Engineer: The target is the S1 motif domain of polyribonucleotide nucleotidyltransferase from Magnetococcus marinus.

Target sequence: GQVYEGKVVRITDFGAFVNILPNKDGLVHISQLANRRVQNVTDVVKEGDVVTVKVLDVDRQGRVKLTMK

Starting nanobody, numbered sequentially: QVQLQESGGGLVQAGGSLRLSCAASGGTSGIDEMAWFRQAPGKAREFAAGIYWSSGSTDYEDSVKGRFTISRDNAKNTMYLQMNSLKPEDTAVYYCAALVYSRSGSSSSGGYTIYWGKGTQVTVSS

Analyst: All structures and binding outcomes here are computer predictions, not measurements.

Engineer: In the binder's CDR2, Y52 rests against target K65. What does Y52D do?

Analyst: It is predicted to destabilize the complex. D52 forms a salt bridge with K65, but binder S109 loses hydrogen bonds to target R10 and D25, and binder D59 stops packing on target H29. The new charge pair apparently cannot repay those losses.

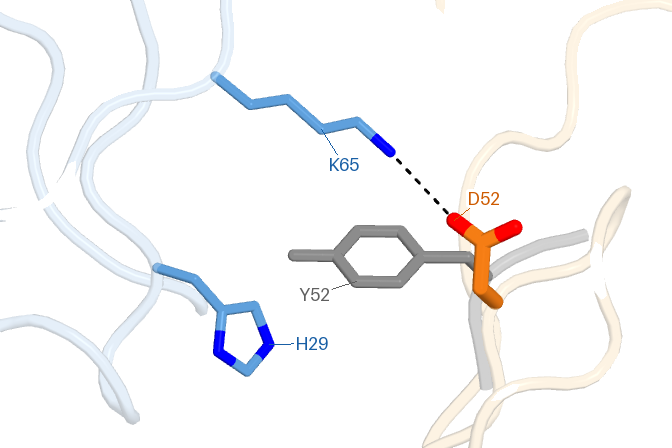
Y52D near target H29 and K65, with the old side chain gray, the new one orange and target residues blue. Dashes in these pictures mark polar contacts in a single prediction; the text goes by what most predictions agree on, which may be fewer bonds.

Engineer: What about D32G+Y101V+Y112W? In CDR1, D32 forms salt bridges with target R63 and K65. In CDR3, Y101 touches R63, and Y112 contacts target R10, F17 and R63.

Analyst: The modelled interaction gets weaker, and the mutant has no reliable pose. Disturbing three partners of R63 may be too much, but their effects cannot be separated.

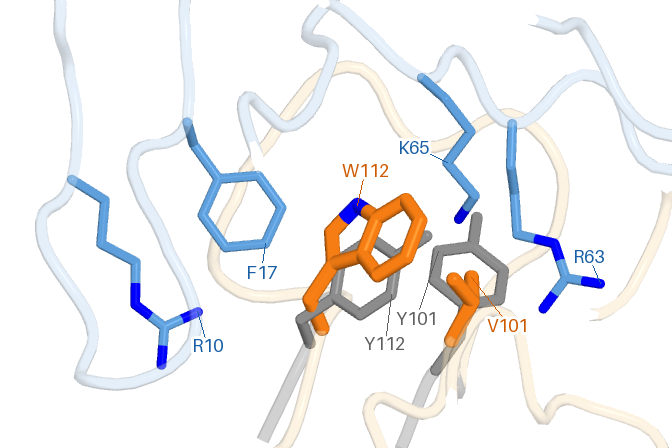
Y112W and Y101V with target R10, F17, R63 and K65.

Engineer: And E33D+Y101F+I114F? Binder E33 lies on target F14 and hydrogen-bonds to H29, Y101 meets R63, and I114 in CDR3 covers target T12 and F14.

Analyst: The predicted effect is strongly negative. The placement is uncertain, so I can only suggest that a shorter residue 33 or a bulkier 114 fits poorly around F14.

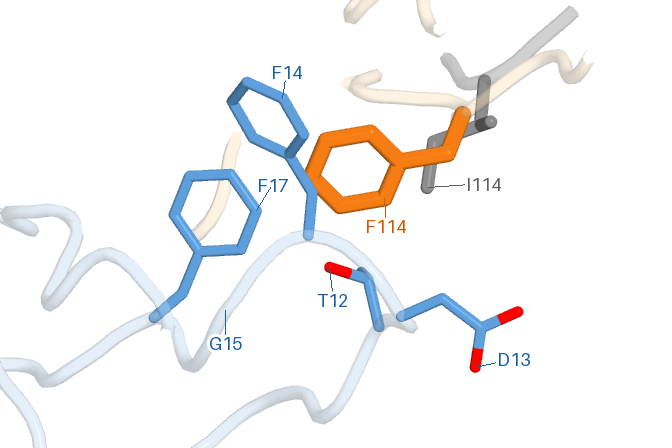
I114F with target T12, D13, F14, G15 and F17.

Engineer: Take D32E+S109G. D32 pairs with target R63 and K65, while S109 in CDR3 sits on the target's strands, touching F17 and hydrogen-bonding to R10 and D25.

Analyst: This mutant is predicted to bind more weakly, with no dependable pose. Glycine removes a hydroxyl and may loosen the loop, though the longer acid at 32 could also matter.

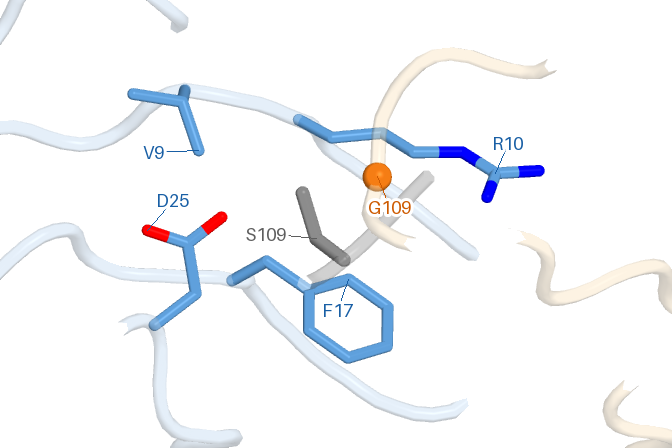
S109G with target V9, R10, F17 and D25.

Engineer: How does S109E+I114R fare? It replaces the serine beside target D25 and the isoleucine on T12 and F14.

Analyst: The modelled interaction gets much weaker. No clear pose emerges. Glutamate might repel D25, but arginine's share is unknown.

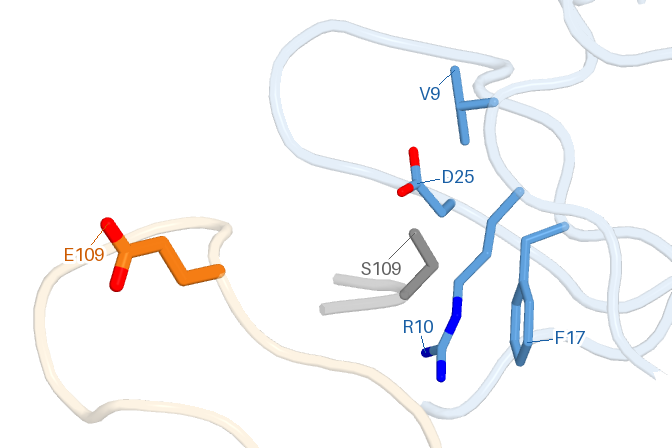
S109E laid onto the earlier design's pose, with target V9, R10, F17 and D25.

Engineer: Consider D32Y+G110S. Besides its salt bridges, binder D32 lies near the target's acidic D59. G110 in CDR3 only grazes target R10.

Analyst: The pair is predicted to stabilize the complex and becomes the incumbent. Y32 packs against R63, while S110 still hardly reaches R10. Aromatic packing and relief of charge repulsion may outweigh the lost salt bridges, although serine could also help by restraining the loop.

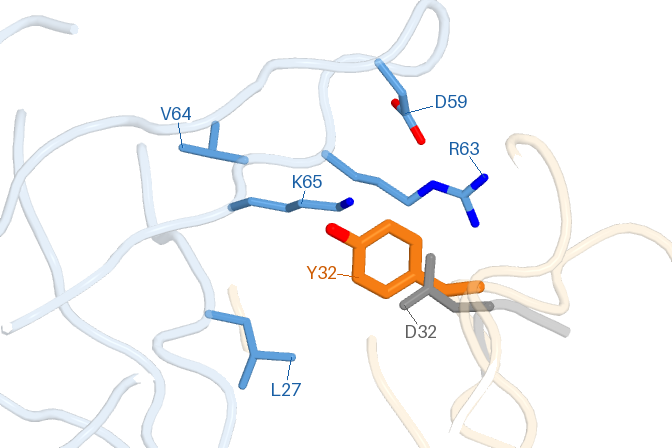
D32Y with target L27, D59, R63, V64 and K65.

Engineer: What does I114E do, where isoleucine covers target T12 and F14?

Analyst: Predicted binding is about the same, so the incumbent stays. E114 keeps that packing and hydrogen-bonds to the backbone of target D13, but nearing D13's negative charge may cancel the benefit.

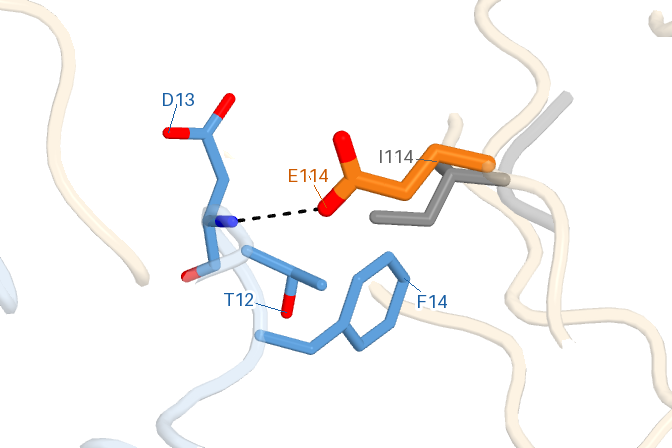
I114E with target T12, D13 and F14.

Engineer: And E33Q+S107Y+S109P? E33 contacts target F14 and H29. In CDR3, S107 hydrogen-bonds to the backbone of target N23, and S109 engages R10, F17 and D25.

Analyst: The predicted effect is positive, and all three are carried forward. Q33 keeps the old contacts without the charge, and Y107 lies against target Q61 and R63. P109 gives up the hydrogen bonds to D25 but keeps the backbone bond to R10 and packs on V9, R10, F17 and D25.

Elsewhere, binder Y112 gains a hydrogen bond to R63, binder Y101 leaves it, and framework R45 loses a salt bridge with target D13. A stiffer, better-packed CDR3 is a plausible cause, though no mutation earns the credit alone.

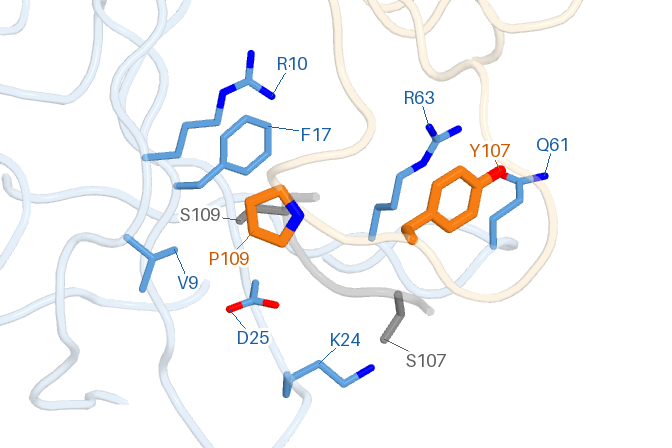
S109P and S107Y with target V9, R10, F17, K24, D25, Q61 and R63.

Engineer: Suppose Y32D+S110G restores two starting residues. Y32 lies on target R63, and S110 just brushes R10.

Analyst: That is predicted to destabilize the complex severely, leaving no trustworthy pose. At least one of the two replaced residues evidently still matters.

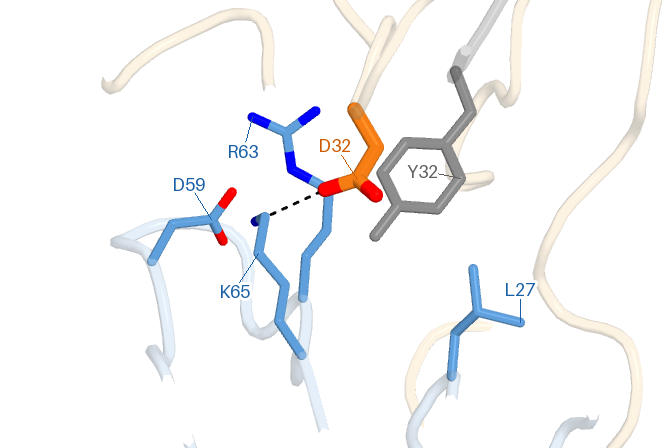
Y32D with target L27, D59, R63 and K65.

Engineer: What about Y52R, replacing the ring against target K65?

Analyst: The predicted effect is neutral, and the incumbent stands. R52 still packs on K65 despite their like charges, suggesting that an aromatic ring is not essential here.

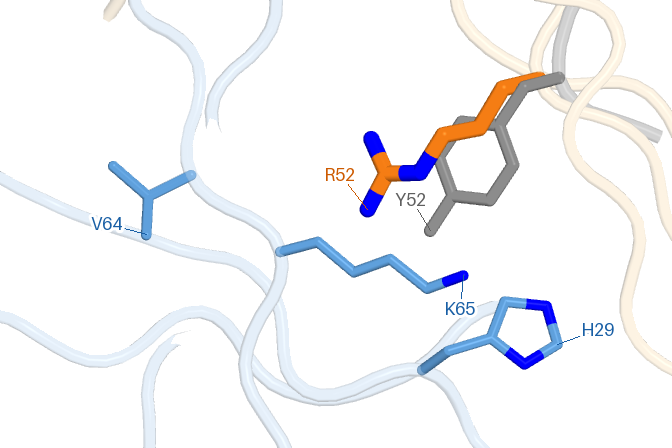
Y52R with target H29, V64 and K65.

Engineer: The binder's D59, in CDR2, sits against target H29. How does D59Y fare?

Analyst: It is predicted to bind far more weakly. Without a credible pose the cause is uncertain, but the site may need a small side chain, a negative charge, or both.

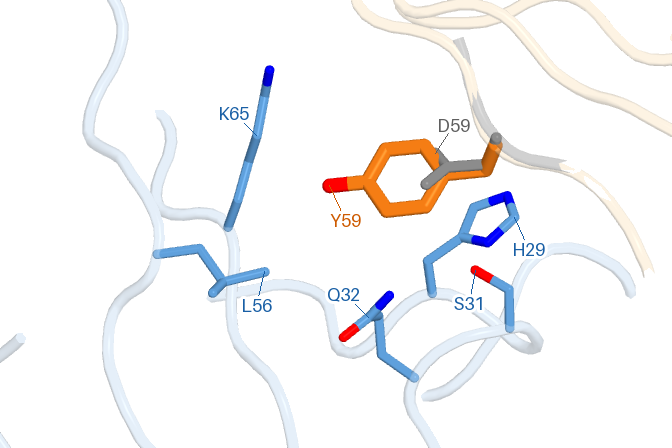
Binder D59Y with target H29, S31, Q32, L56 and K65.

Engineer: And P109Q? The proline nestles among target V9, R10, F17 and D25.

Analyst: The modelled interaction gets much weaker, and the placement is unresolved. Glutamine is longer and more flexible, so it probably sacrifices both compact fit and backbone restraint.

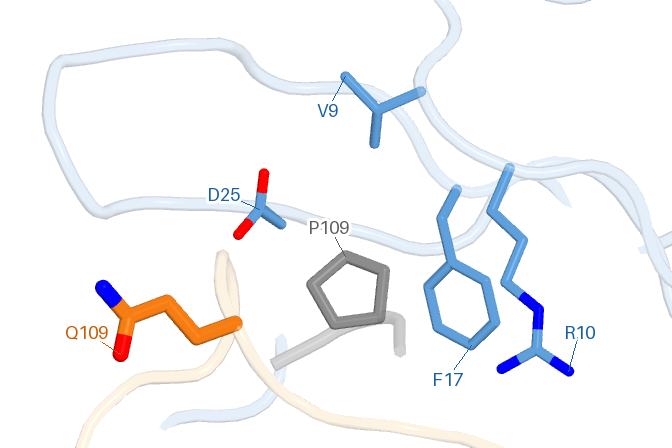
P109Q laid onto the earlier design's pose, with target V9, R10, F17 and D25.

Engineer: Take Y32D+P109S, changing the tyrosine on target R63 and the proline on V9, R10, F17 and D25.

Analyst: The predicted effect is strongly negative. D32 regains a salt bridge with R63, and S109 a hydrogen bond to D25, but packing on V9 and R10 disappears, as does binder Y112's bond to R63. Packing seems worth more here than the restored polar contacts, though the mutations are not separated.

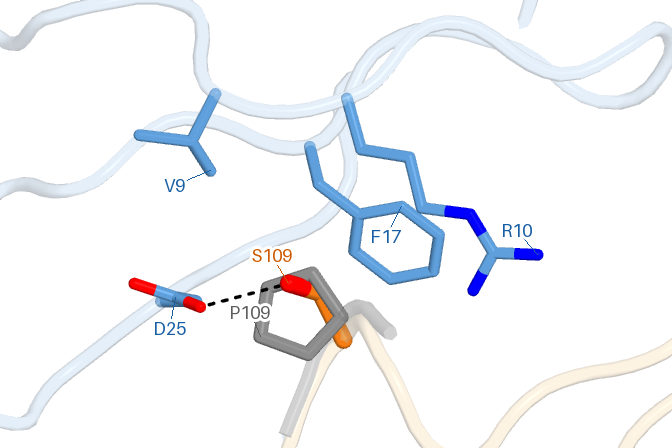
P109S with target V9, R10, F17 and D25.

Engineer: What if P109E puts an acid in that proline's place, beside target R10 and D25?

Analyst: It is predicted to destabilize the complex greatly, with no convincing pose. Repulsion from D25 may contribute, but neutral glutamine also fares badly, which points to shape or rigidity.

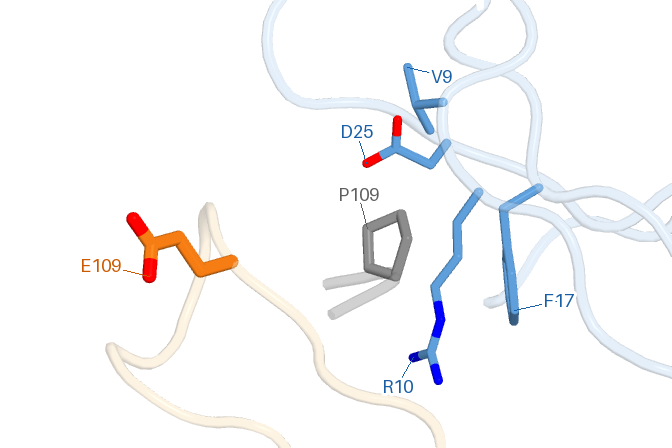
P109E laid onto the earlier design's pose, with target V9, R10, F17 and D25.

Engineer: And Y32H+Y52L+D59Q? These binder residues contact target R63, K65 and H29, respectively.

Analyst: The mutant is predicted to bind much more weakly and cannot be placed reliably. Losing the binder's D59 would fit the D59Y result, but the other mutations could contribute.

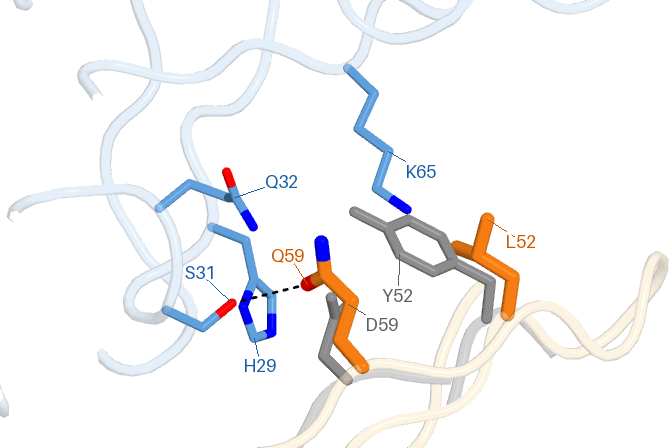
Binder D59Q and Y52L with target H29, S31, Q32 and K65.

Engineer: How does I114E behave in the present incumbent, where isoleucine touches target T12, D13 and F14?

Analyst: The modelled interaction gets stronger, so E114 is kept. It retains the packing and hydrogen-bonds to D13's backbone, despite the nearby like charge, and binder R45 recovers its salt bridge with D13. That bridge was already present when this mutation made no difference, which may explain the contrast.

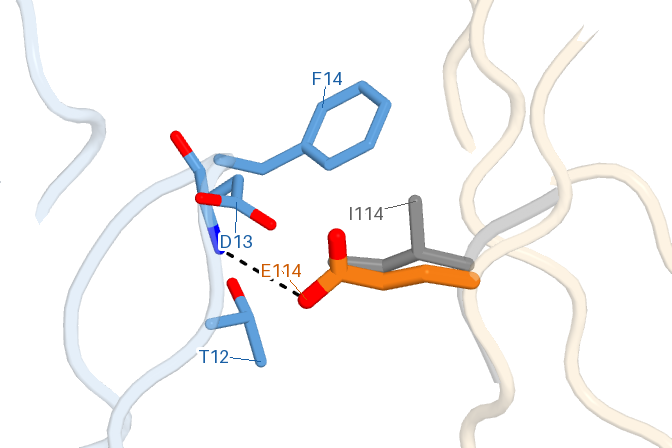
I114E with target T12, D13 and F14.

Engineer: What about Y52D+S54R in CDR2? Y52 rests on target K65, and S54 has no steady partner.

Analyst: Predicted binding is essentially unchanged, and neither mutation is kept. D52 forms a salt bridge with K65, but R54 approaches the likewise positive target R63, and binder Q33 loses its hydrogen bond to H29 while gaining packing on L27. Gains and losses seem to balance.

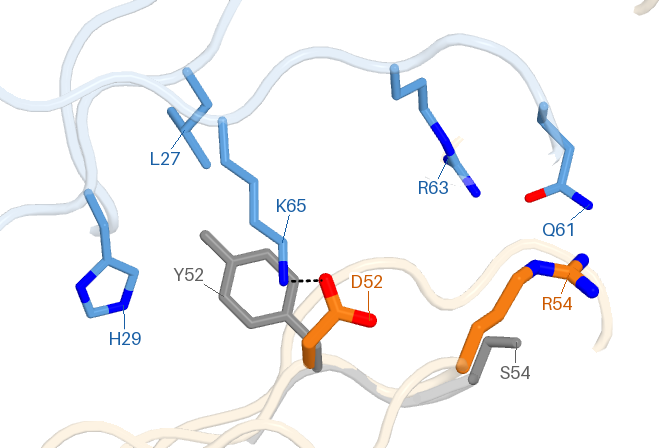
Y52D and S54R with target L27, H29, Q61, R63 and K65.

Engineer: Which design comes out best?

Analyst: The one carrying D32Y+E33Q+S107Y+S109P+G110S+I114E. It is predicted to bind far more tightly than the start, with a confidently modelled interface.

Final sequence: QVQLQESGGGLVQAGGSLRLSCAASGGTSGIYQMAWFRQAPGKAREFAAGIYWSSGSTDYEDSVKGRFTISRDNAKNTMYLQMNSLKPEDTAVYYCAALVYSRSGSYSPSGYTEYWGKGTQVTVSS

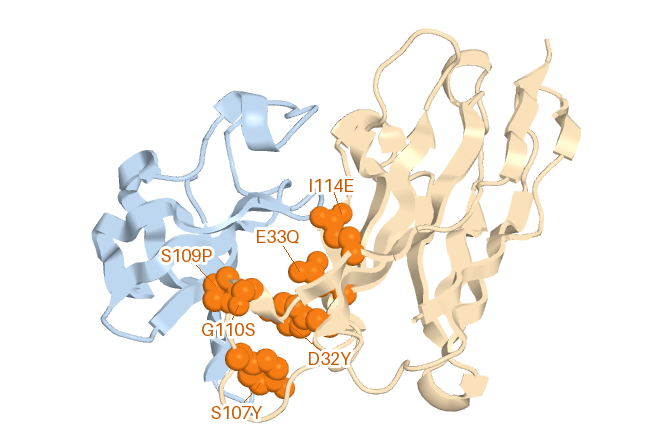
The whole final complex, with the target pale blue, the binder pale orange and side chains that differ from the start as orange spheres.

Engineer: What does this target want from a binder?

Analyst: The predictions favor compact, rigid proline at binder position 109, against target V9, R10, F17 and D25, and aspartate at binder 59, beside target H29 and S31. They also favor tyrosines at 32, 107 and 112 around target R63, although those are only tested in combinations, as are Q33 and S110.

Target F14 is enclosed by binder Q33, A35, A97, L99 and E114, with that glutamate helping only in the later background. The framework contributes too: R45 pairs with target D13, E46 pairs with R37, and F47 covers H29 and I30.

The predictions argue against long polar side chains at binder 109, a bulky ring at binder 59, and trading packing for a salt bridge merely because the target offers a positive charge.